Engineer: Here are the two chains we are working with.
Target, DUF7352 domain-containing protein (possibly one domain of it): MKTVHKFKLNSDGELNRIALREGYRVIKSDFIVSEKAVFIWVEQPLNVTAGEVTGYFRVVRSGQPIPPAYRHVDTALDEFTPEAYHVYEVPEELAQKELNEDAA
Starting binder, a nanobody: QVQLVESGGGLVQAGGSLRLSCAASGYTGRLNILGWYRQAPGKERELVAGIYRLDDSTYYADSVKGRFTISRDNAKNTVYLQMNSLKPEDTAVYYCAAFSLKKWSKMYWGQGTQVTVSS

The two are predicted to dock like this:
Amino acid sequence: MKTVHKFKLNSDGELNRIALREGYRVIKSDFIVSEKAVFIWVEQPLNVTAGEVTGYFRVVRSGQPIPPAYRHVDTALDEFTPEAYHVYEVPEELAQKELNEDAA
Amino acid sequence: QVQLVESGGGLVQAGGSLRLSCAASGYTGRLNILGWYRQAPGKERELVAGIYRLDDSTYYADSVKGRFTISRDNAKNTVYLQMNSLKPEDTAVYYCAAFSLKKWSKMYWGQGTQVTVSS
Repeated sequence: MKTVHKFKLNSDGELNRIALREGYRVIKSDFIVSEKAVFIWVEQPLNVTAGEVTGYFRVVRSGQPIPPAYRHVDTALDEFTPEAYHVYEVPEELAQKELNEDAA
Repeated sequence: QVQLVESGGGLVQAGGSLRLSCAASGYTGRLNILGWYRQAPGKERELVAGIYRLDDSTYYADSVKGRFTISRDNAKNTVYLQMNSLKPEDTAVYYCAAFSLKKWSKMYWGQGTQVTVSS
């Protein structure tokens, strides 16, 4: 059994950390005008045997350099500005290195 | 404040080599991507090469792959661009750049150094 939940992302360049279940899949991103924010919809296993993981995401603007190991997930459009918000998944190893450096 | 100072530009014959250097100072622990851009007259500034500080992964534009090598020295907070097999098409002003992926997502630029490749 599976379910879909939406999660709000910080779009100012910060690393987003989302508690998820192992086997999750991001299925869409969109800009929700009433919230003035980028969201992702994530499909997740409902079974109790699915492990807990952290999903790491970063919102990148057009023209910004992107580390090669980042994986493109989807692009959300704010049709009114207009603006494109490119959602990337950050590999856990890189996310952990970043978090460890910030804690120091 | 972040400051970027380029050096190593000049005039060189086609097929020659140059090594550009960029010394970074200021908020160096916050610079996630260091790199080189170039701008030829009448063209837009283009990314030539970049290096990601956390894993040392590199990027090269297709036009320079196999000829240019980006590297850095953590102890000196310096990034280098080794340019080999230079062509007249490589003639441009080369800019050192720094980009933070964190809050403020800001590009920092050096003043630029001229590279001229004569045929």
Every structure and every binding outcome we discuss comes from a structure prediction model, not from a measurement.

Engineer: Counting residues sequentially along each chain, the first candidate is L101Q, in the binder's CDR3. Does the binder become less sticky toward the target?

Analyst: No, it is predicted to be equally sticky, so the starting design stays the current lead. The binder's Leu101 rests against the target's Arg58 and Pro67. Gln101 turns instead to the acidic side, touching Glu98 and hydrogen bonding to Asp102. A polar side chain plausibly finds a fair exchange there, though the binder's Phe99 loses Gln64 and Lys103 loses a backbone hydrogen bond to Glu14.

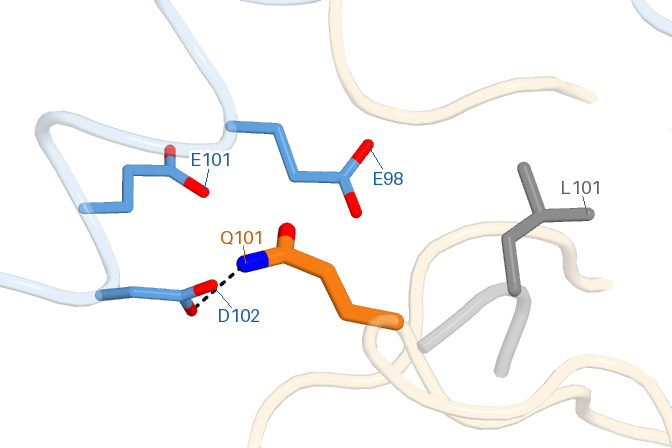
L101Q with the target's Glu98, Glu101 and Asp102 in blue, the old side chain in gray and the new one in orange, the old binder laid onto the new pose. Here and below, any dashes link polar atoms that lie close in one sampled model; a bond that most other predictions lack is treated as absent in the text.

Engineer: Next is R53S/F99I, one mutation in CDR2 and one in CDR3. Can it out-bind the current lead?

Analyst: No, the prediction is a tie, and the lead stays. The binder's Arg53 forms a salt bridge with the target's Glu101, which Ser53 cannot replace. Phe99 touches Gln64 and Pro65; Ile99 keeps only Pro65. The whole pose shifts, and new hydrogen bonds from the binder's Arg30 and Tyr37 to the target's backbone may offset the losses.

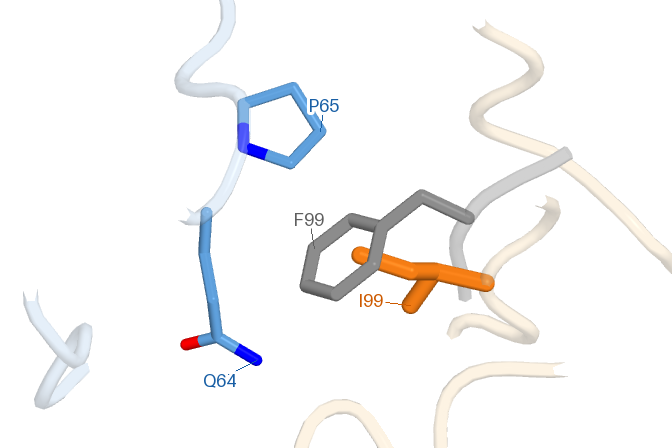
The F99I mutation beside the target's Gln64 and Pro65.

Engineer: Now I33R/Y52H, in CDR1 and CDR2. Does it gain or lose affinity for the target?

Analyst: It loses affinity, by a large margin in the predictions, so the lead is unchanged. Ile33 sits on the target's Pro65 and Pro67, and Tyr52 spans Pro67 and Leu94. With both replaced, the model cannot settle on a binding pose. Placing a charged arginine against prolines is a likely problem, but the pair cannot be separated.

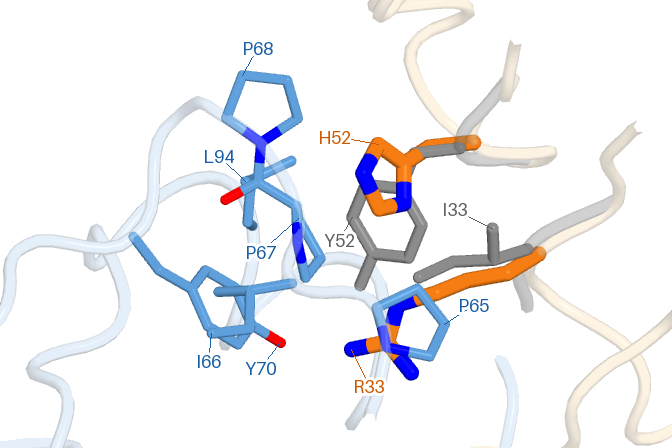
I33R/Y52H laid onto the earlier design's pose, near the target's Pro65, Ile66, Pro67, Pro68, Tyr70 and Leu94.

Engineer: G29K/L101M changes CDR1 and CDR3. Should it be avoided?

Analyst: No, it is predicted to boost binding, and it becomes the current lead with both mutations. Gly29 only grazes the target's Glu101, and Lys29 makes no lasting contact. Met101 keeps Leu101's contacts with Arg58 and Pro67 and adds Tyr70. That extra nonpolar contact may help, but neither mutation was tested alone.

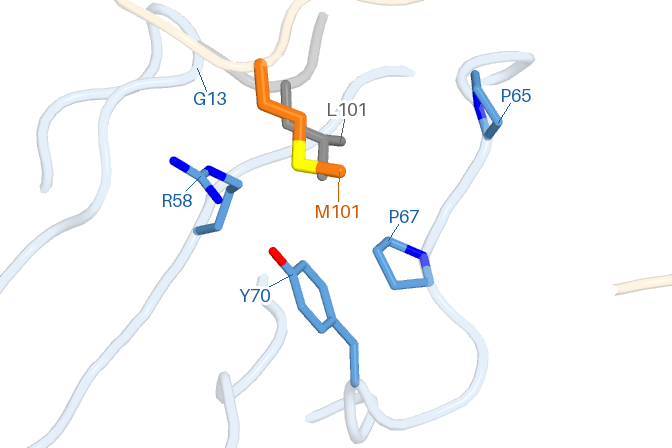
The L101M mutation among the target's Gly13, Arg58, Pro65, Pro67 and Tyr70.

Engineer: On that lead, does F99L/S105T, both in CDR3, leave binding intact?

Analyst: No, it is predicted to impair binding, and the lead stays. Phe99 lies against the target's Gln64 and Pro65, while Ser105 only brushes Asp12, Gly13 and Gln64. The model gives no dependable position for either replacement, so the contacts do not explain the drop. Losing the aromatic ring is not a sufficient account, since F99I sat in a candidate that tied.

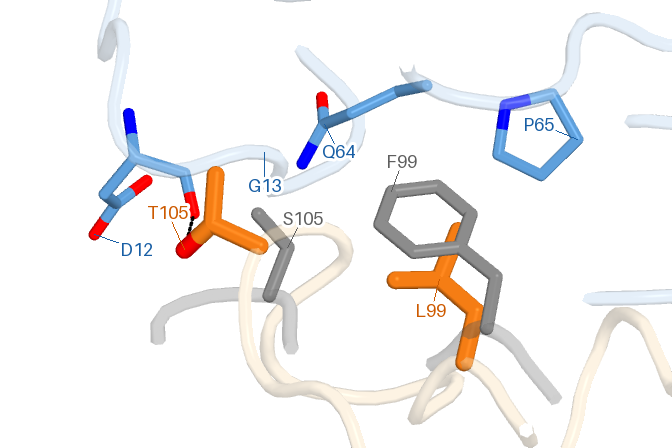
F99L/S105T near the target's Asp12, Gly13, Gln64 and Pro65.

Engineer: In which direction does S57G/M101H, in CDR2 and CDR3, push binding?

Analyst: Downward, according to the predictions, so both mutations are dropped. Ser57 rests on the target's Pro68, which Gly57 hardly reaches. Met101 covers Arg58, Pro67 and Tyr70, whereas His101 makes only slight contact with Gly13 and Arg58. The lost contact at both positions probably contributes, in shares we cannot assign.

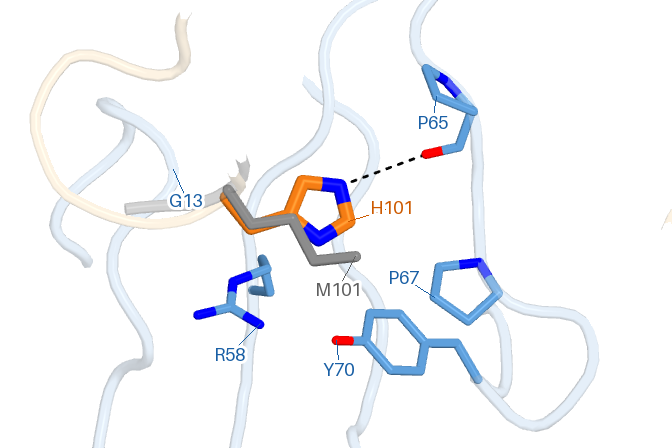
The M101H mutation near the target's Gly13, Arg58, Pro65, Pro67 and Tyr70.

Engineer: With L31K/W104N, in CDR1 and CDR3, does the binder become less sticky?

Analyst: No, it is predicted to become stickier, and both mutations enter the current lead. Leu31 has no lasting contact. Lys31 reaches the target's Glu98 and Asp102, forms a salt bridge with Asp102, and hydrogen bonds to Glu101 through its own backbone. Trp104 grazes Asp12; Asn104 makes a backbone-to-backbone hydrogen bond with it. A positive charge suits this acidic patch, which may outweigh the lost salt bridges from the binder's Arg53 to Glu101 and Lys102 to Glu98. The credit remains shared.

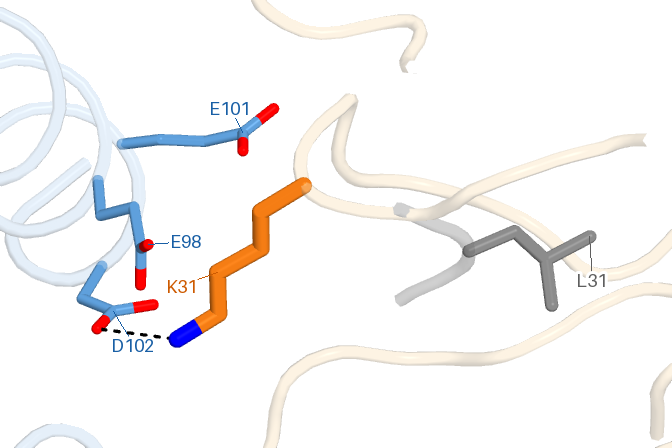
The L31K mutation beside the target's Glu98, Glu101 and Asp102, with the old binder laid onto the new pose.

Engineer: Can R30Y/M107V, in CDR1 and CDR3, out-bind the current lead?

Analyst: No, it falls far short in the predictions, and the lead holds. Arg30 hydrogen bonds to the target's Glu101 through its backbone, and Met107 rests on Pro65. Neither new residue is placed reliably. Tyrosine lacks arginine's positive charge, a possible handicap beside Glu101, but M107V could also be responsible.

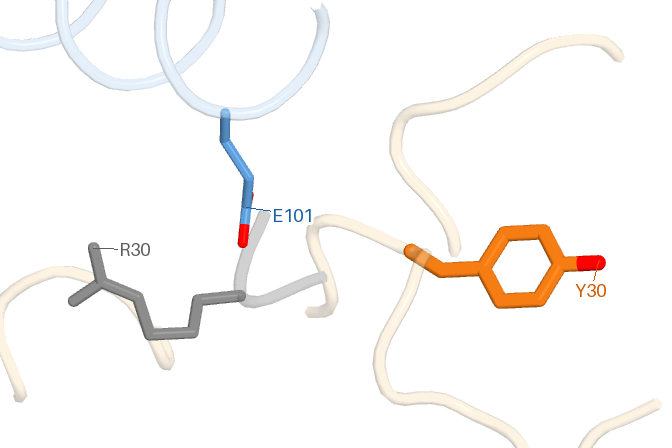
The R30Y mutation laid onto the earlier design's pose, near the target's Glu101.

Engineer: Does I33D/L54M, in CDR1 and CDR2, gain or lose affinity?

Analyst: It loses affinity, and the predicted loss is large; the lead stays. Ile33 is nestled against the target's Pro65, Ile66 and Pro67, while Leu54 touches Leu94, Lys97 and Glu98. The interface is no longer modelled with confidence. A charged aspartate is a poor match for that nonpolar surface, which probably matters, though L54M is not cleared.

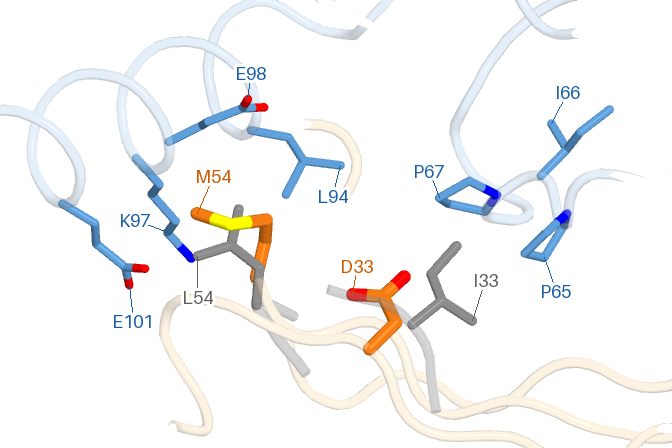
I33D/L54M near the target's Pro65, Ile66, Pro67, Leu94, Lys97, Glu98 and Glu101.

Engineer: Should D55V/S57I, both in CDR2, be avoided?

Analyst: Yes, predicted binding drops sharply, so neither mutation is kept. Asp55 sits against the target's Leu94 and Ser57 against Pro68. Both replacements are greasier, yet the model finds no trustworthy pose for them. The contacts do not show why, or which mutation does the damage.

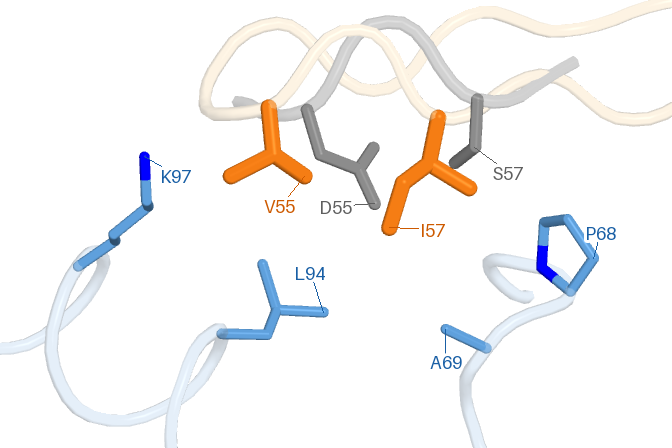
D55V/S57I near the target's Pro68, Ala69, Leu94 and Lys97.

Engineer: K29S is a single mutation in CDR1. Does it leave binding intact?

Analyst: Yes, and it is predicted to improve it greatly; K29S joins the current lead. Lys29 touches the target's Glu101 and hydrogen bonds to the backbone of Glu101 and Ala104. Ser29 barely meets Glu101, so the gain cannot come from its own contacts. Instead, the binder's Arg30 and Lys31 now press against Glu101, and Lys103 forms a salt bridge with Asp12. Perhaps the smaller side chain leaves its neighbors more room.

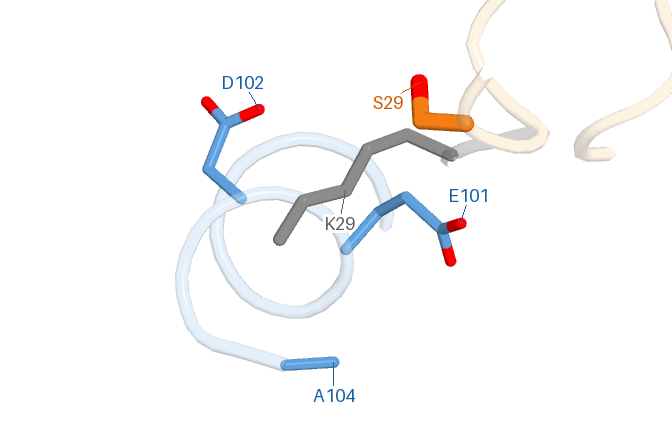
K29S near the target's Glu101, Asp102 and Ala104.

Engineer: In which direction does S29L/R30A, also in CDR1, push binding?

Analyst: Downward, and far, in the predictions; the lead is unchanged. Arg30 has a salt bridge, a backbone hydrogen bond and side-chain contact with the target's Glu101. Ala30 keeps none of these, and Leu29 has no lasting contact either. Losing the positive charge beside Glu101 is a likely factor, though S29L came with it. The binder's Tyr52 and Lys103 also lose their bonds to Glu98 and Asp12.

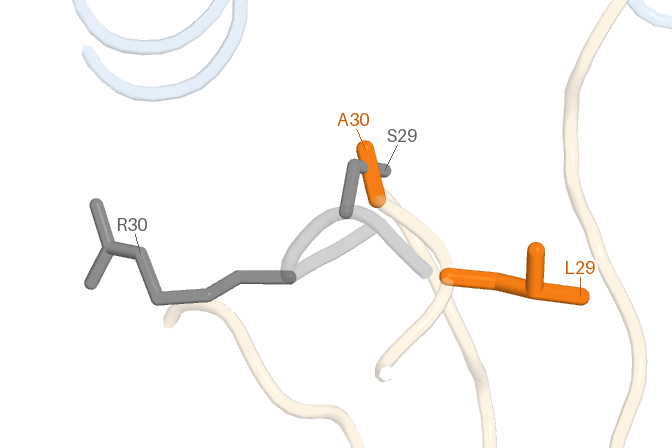
S29L/R30A, with the old binder laid onto the new pose and no target residue close enough to be drawn.

Engineer: With Y52R/F99D, in CDR2 and CDR3, does the binder become less sticky?

Analyst: Yes, far less sticky by prediction, so the lead stays. Tyr52 touches the target's Pro67 and Leu94 and hydrogen bonds to Glu98; Phe99 covers Gln64 and Pro65. No reliable pose survives the double change. Swapping two aromatic rings for charged side chains on a largely nonpolar surface is the probable trouble, with the blame undivided.

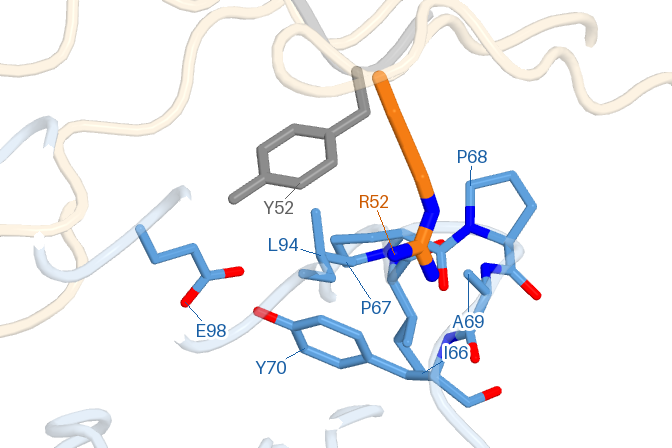
The Y52R mutation laid onto the earlier design's pose, near the target's Ile66, Pro67, Pro68, Ala69, Tyr70, Leu94 and Glu98.

Engineer: Can Y52L/L54Y, both in CDR2, out-bind the current lead?

Analyst: No, it is predicted to fall far short, and the lead remains. Leu52 cannot make the side-chain hydrogen bond that Tyr52 offers the target's Glu98. Leu54 fits against Lys97, Glu98 and Glu101, where Tyr54 is bulkier. Either change could contribute, but the new interface is too uncertain to say.

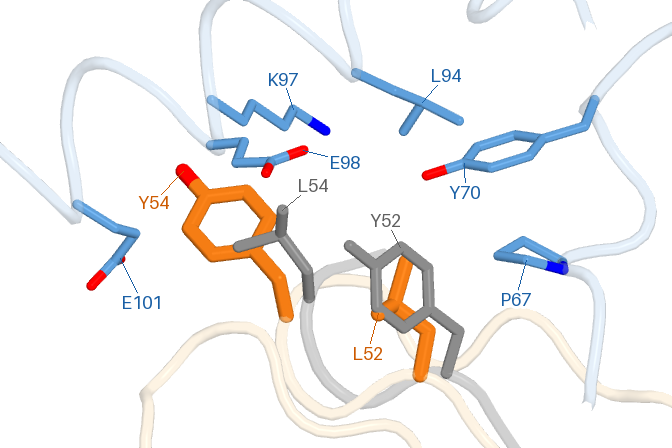
Y52L/L54Y near the target's Pro67, Tyr70, Leu94, Lys97, Glu98 and Glu101.

Engineer: Does S29T, in CDR1, gain or lose affinity?

Analyst: Neither; predicted affinity is unchanged, and the lead keeps Ser29. Thr29, like Ser29, only skims the target's Glu101. The binder's Lys31 loses contact with Asp102 and Leu54 with Glu101, at no visible cost. Threonine is still small and polar, which fits the tie.

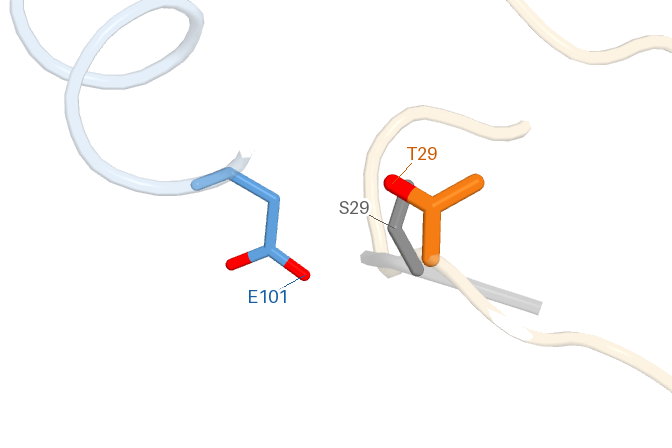
S29T beside the target's Glu101.

Engineer: Should S29G, at the same position, be avoided?

Analyst: Not necessarily; it is predicted to be neutral, and the lead stays. Gly29 has the same faint contact with the target's Glu101. Some contacts from the binder's Arg30 and Lys31 to Glu101 and Asp102 disappear, yet the ranking holds. The side chain here seems to matter little as long as it is small.

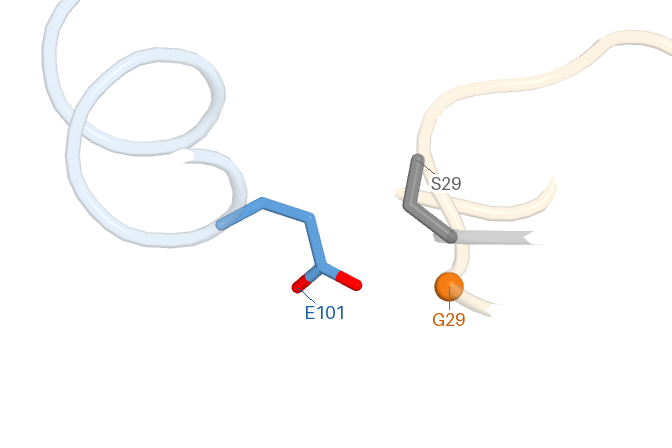
S29G beside the target's Glu101.

Engineer: Does F99Y, in CDR3, leave binding intact?

Analyst: Yes, essentially untouched in the predictions, so Phe99 is retained. Tyr99 keeps the contacts with the target's Gln64 and Pro65 and adds a hydrogen bond to Gln64. It preserves the aromatic ring, which probably explains the tolerance, but the extra bond brings no predicted gain.

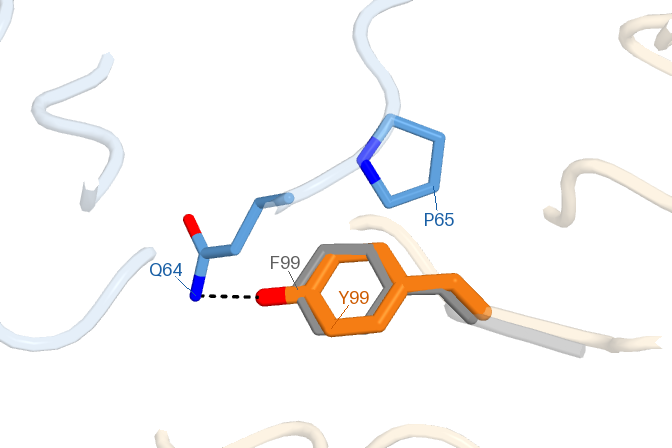
F99Y beside the target's Gln64 and Pro65.

Engineer: In which direction does T58Y/N104R, in CDR2 and CDR3, push binding?

Analyst: Nowhere; it is predicted to stay put, as does the lead. The binder's Thr58 and its replacement Tyr58 both just graze the target's Pro68. Arg104 keeps Asn104's backbone-to-backbone hydrogen bond with Asp12, which may be why the change is tolerated, even though the binder's Lys103 loses its salt bridge there.

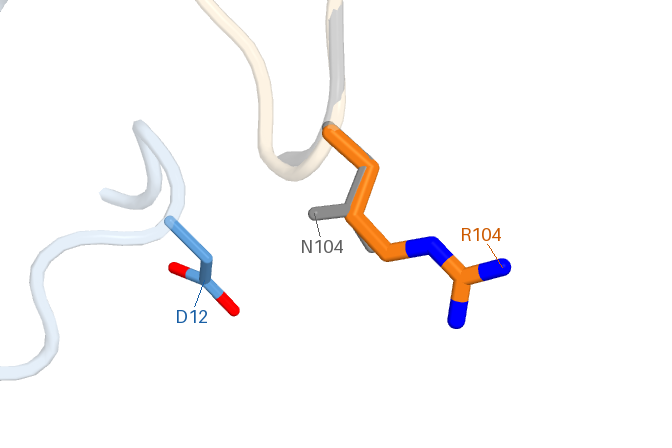
The N104R mutation beside the target's Asp12.

Engineer: With M101Y/N104L, both in CDR3, does the binder become less sticky?

Analyst: Yes, much less sticky by prediction, and the lead is kept. Tyr101 holds Met101's side-chain contacts with the target's Arg58, Pro67 and Tyr70, and adds Val60 and a hydrogen bond to the backbone of Pro65. But Met101's backbone hydrogen bond to Arg58 goes, Leu104 loses the backbone pairing with Asp12, and Lys103 loses its salt bridge there. Those losses may outweigh the gains; the pair does not show which mutation is at fault.

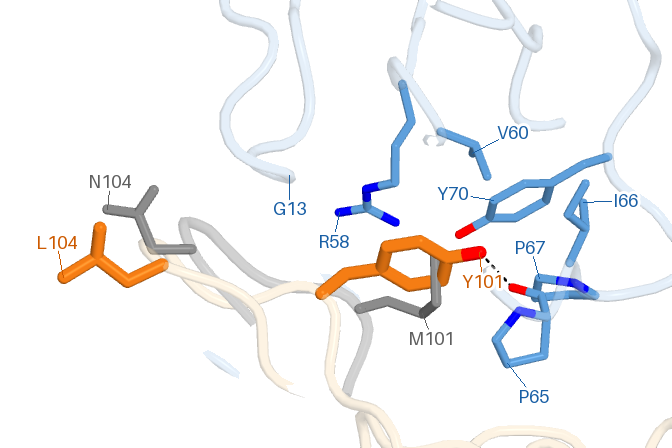
M101Y/N104L near the target's Gly13, Arg58, Val60, Pro65, Ile66, Pro67 and Tyr70.

Engineer: Which design finishes as the overall best?

Analyst: The lead that arose from K29S. Relative to the start it carries G29S/L31K/L101M/W104N, and it is predicted to bind far better.
Final binder: QVQLVESGGGLVQAGGSLRLSCAASGYTSRKNILGWYRQAPGKERELVAGIYRLDDSTYYADSVKGRFTISRDNAKNTVYLQMNSLKPEDTAVYYCAAFSMKKNSKMYWGQGTQVTVSS

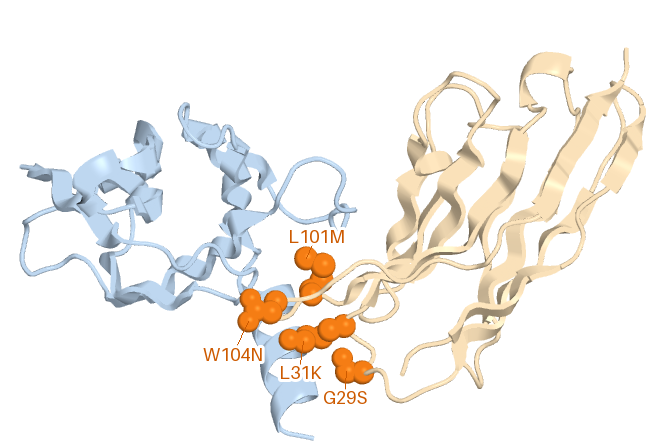
The whole final complex, target in pale blue and binder in pale orange, with the side chains that differ from the start as orange spheres.

Engineer: What does this target want from a binder?

Analyst: The predictions favor two kinds of surface. Against the target's proline-rich loop, around Pro65 to Pro68, they favor nonpolar or aromatic side chains: Ile33, Tyr52, Phe99 and Met101. Candidates with a charge at 33 or 52 all fail badly, though always alongside a second mutation. At 99, tyrosine works as well as phenylalanine; isoleucine and leucine give mixed results in pairs. At 101, glutamine matches leucine, and methionine appears in an improved pair, while histidine and tyrosine appear in losing ones.

Against the acidic residues Glu98, Glu101 and Asp102, they favor positive charge from Arg30 and Lys31, with a small residue at 29. Serine, threonine and glycine rank alike there, and serine clearly beats lysine. Near Asp12, Asn104 or Arg104 keeps the backbone hydrogen bond, whereas Leu104 loses it in a failing pair.

In CDR2, keeping Leu54, Asp55 and Ser57 is the cautious choice, since every pair that altered them did worse, though none isolates a culprit. Above all, avoid charges facing the prolines, avoid giving up Arg30, and don't assume that more contacts mean stronger predicted binding: K29S gave up direct contacts and gained, while M101Y added some in a candidate that lost.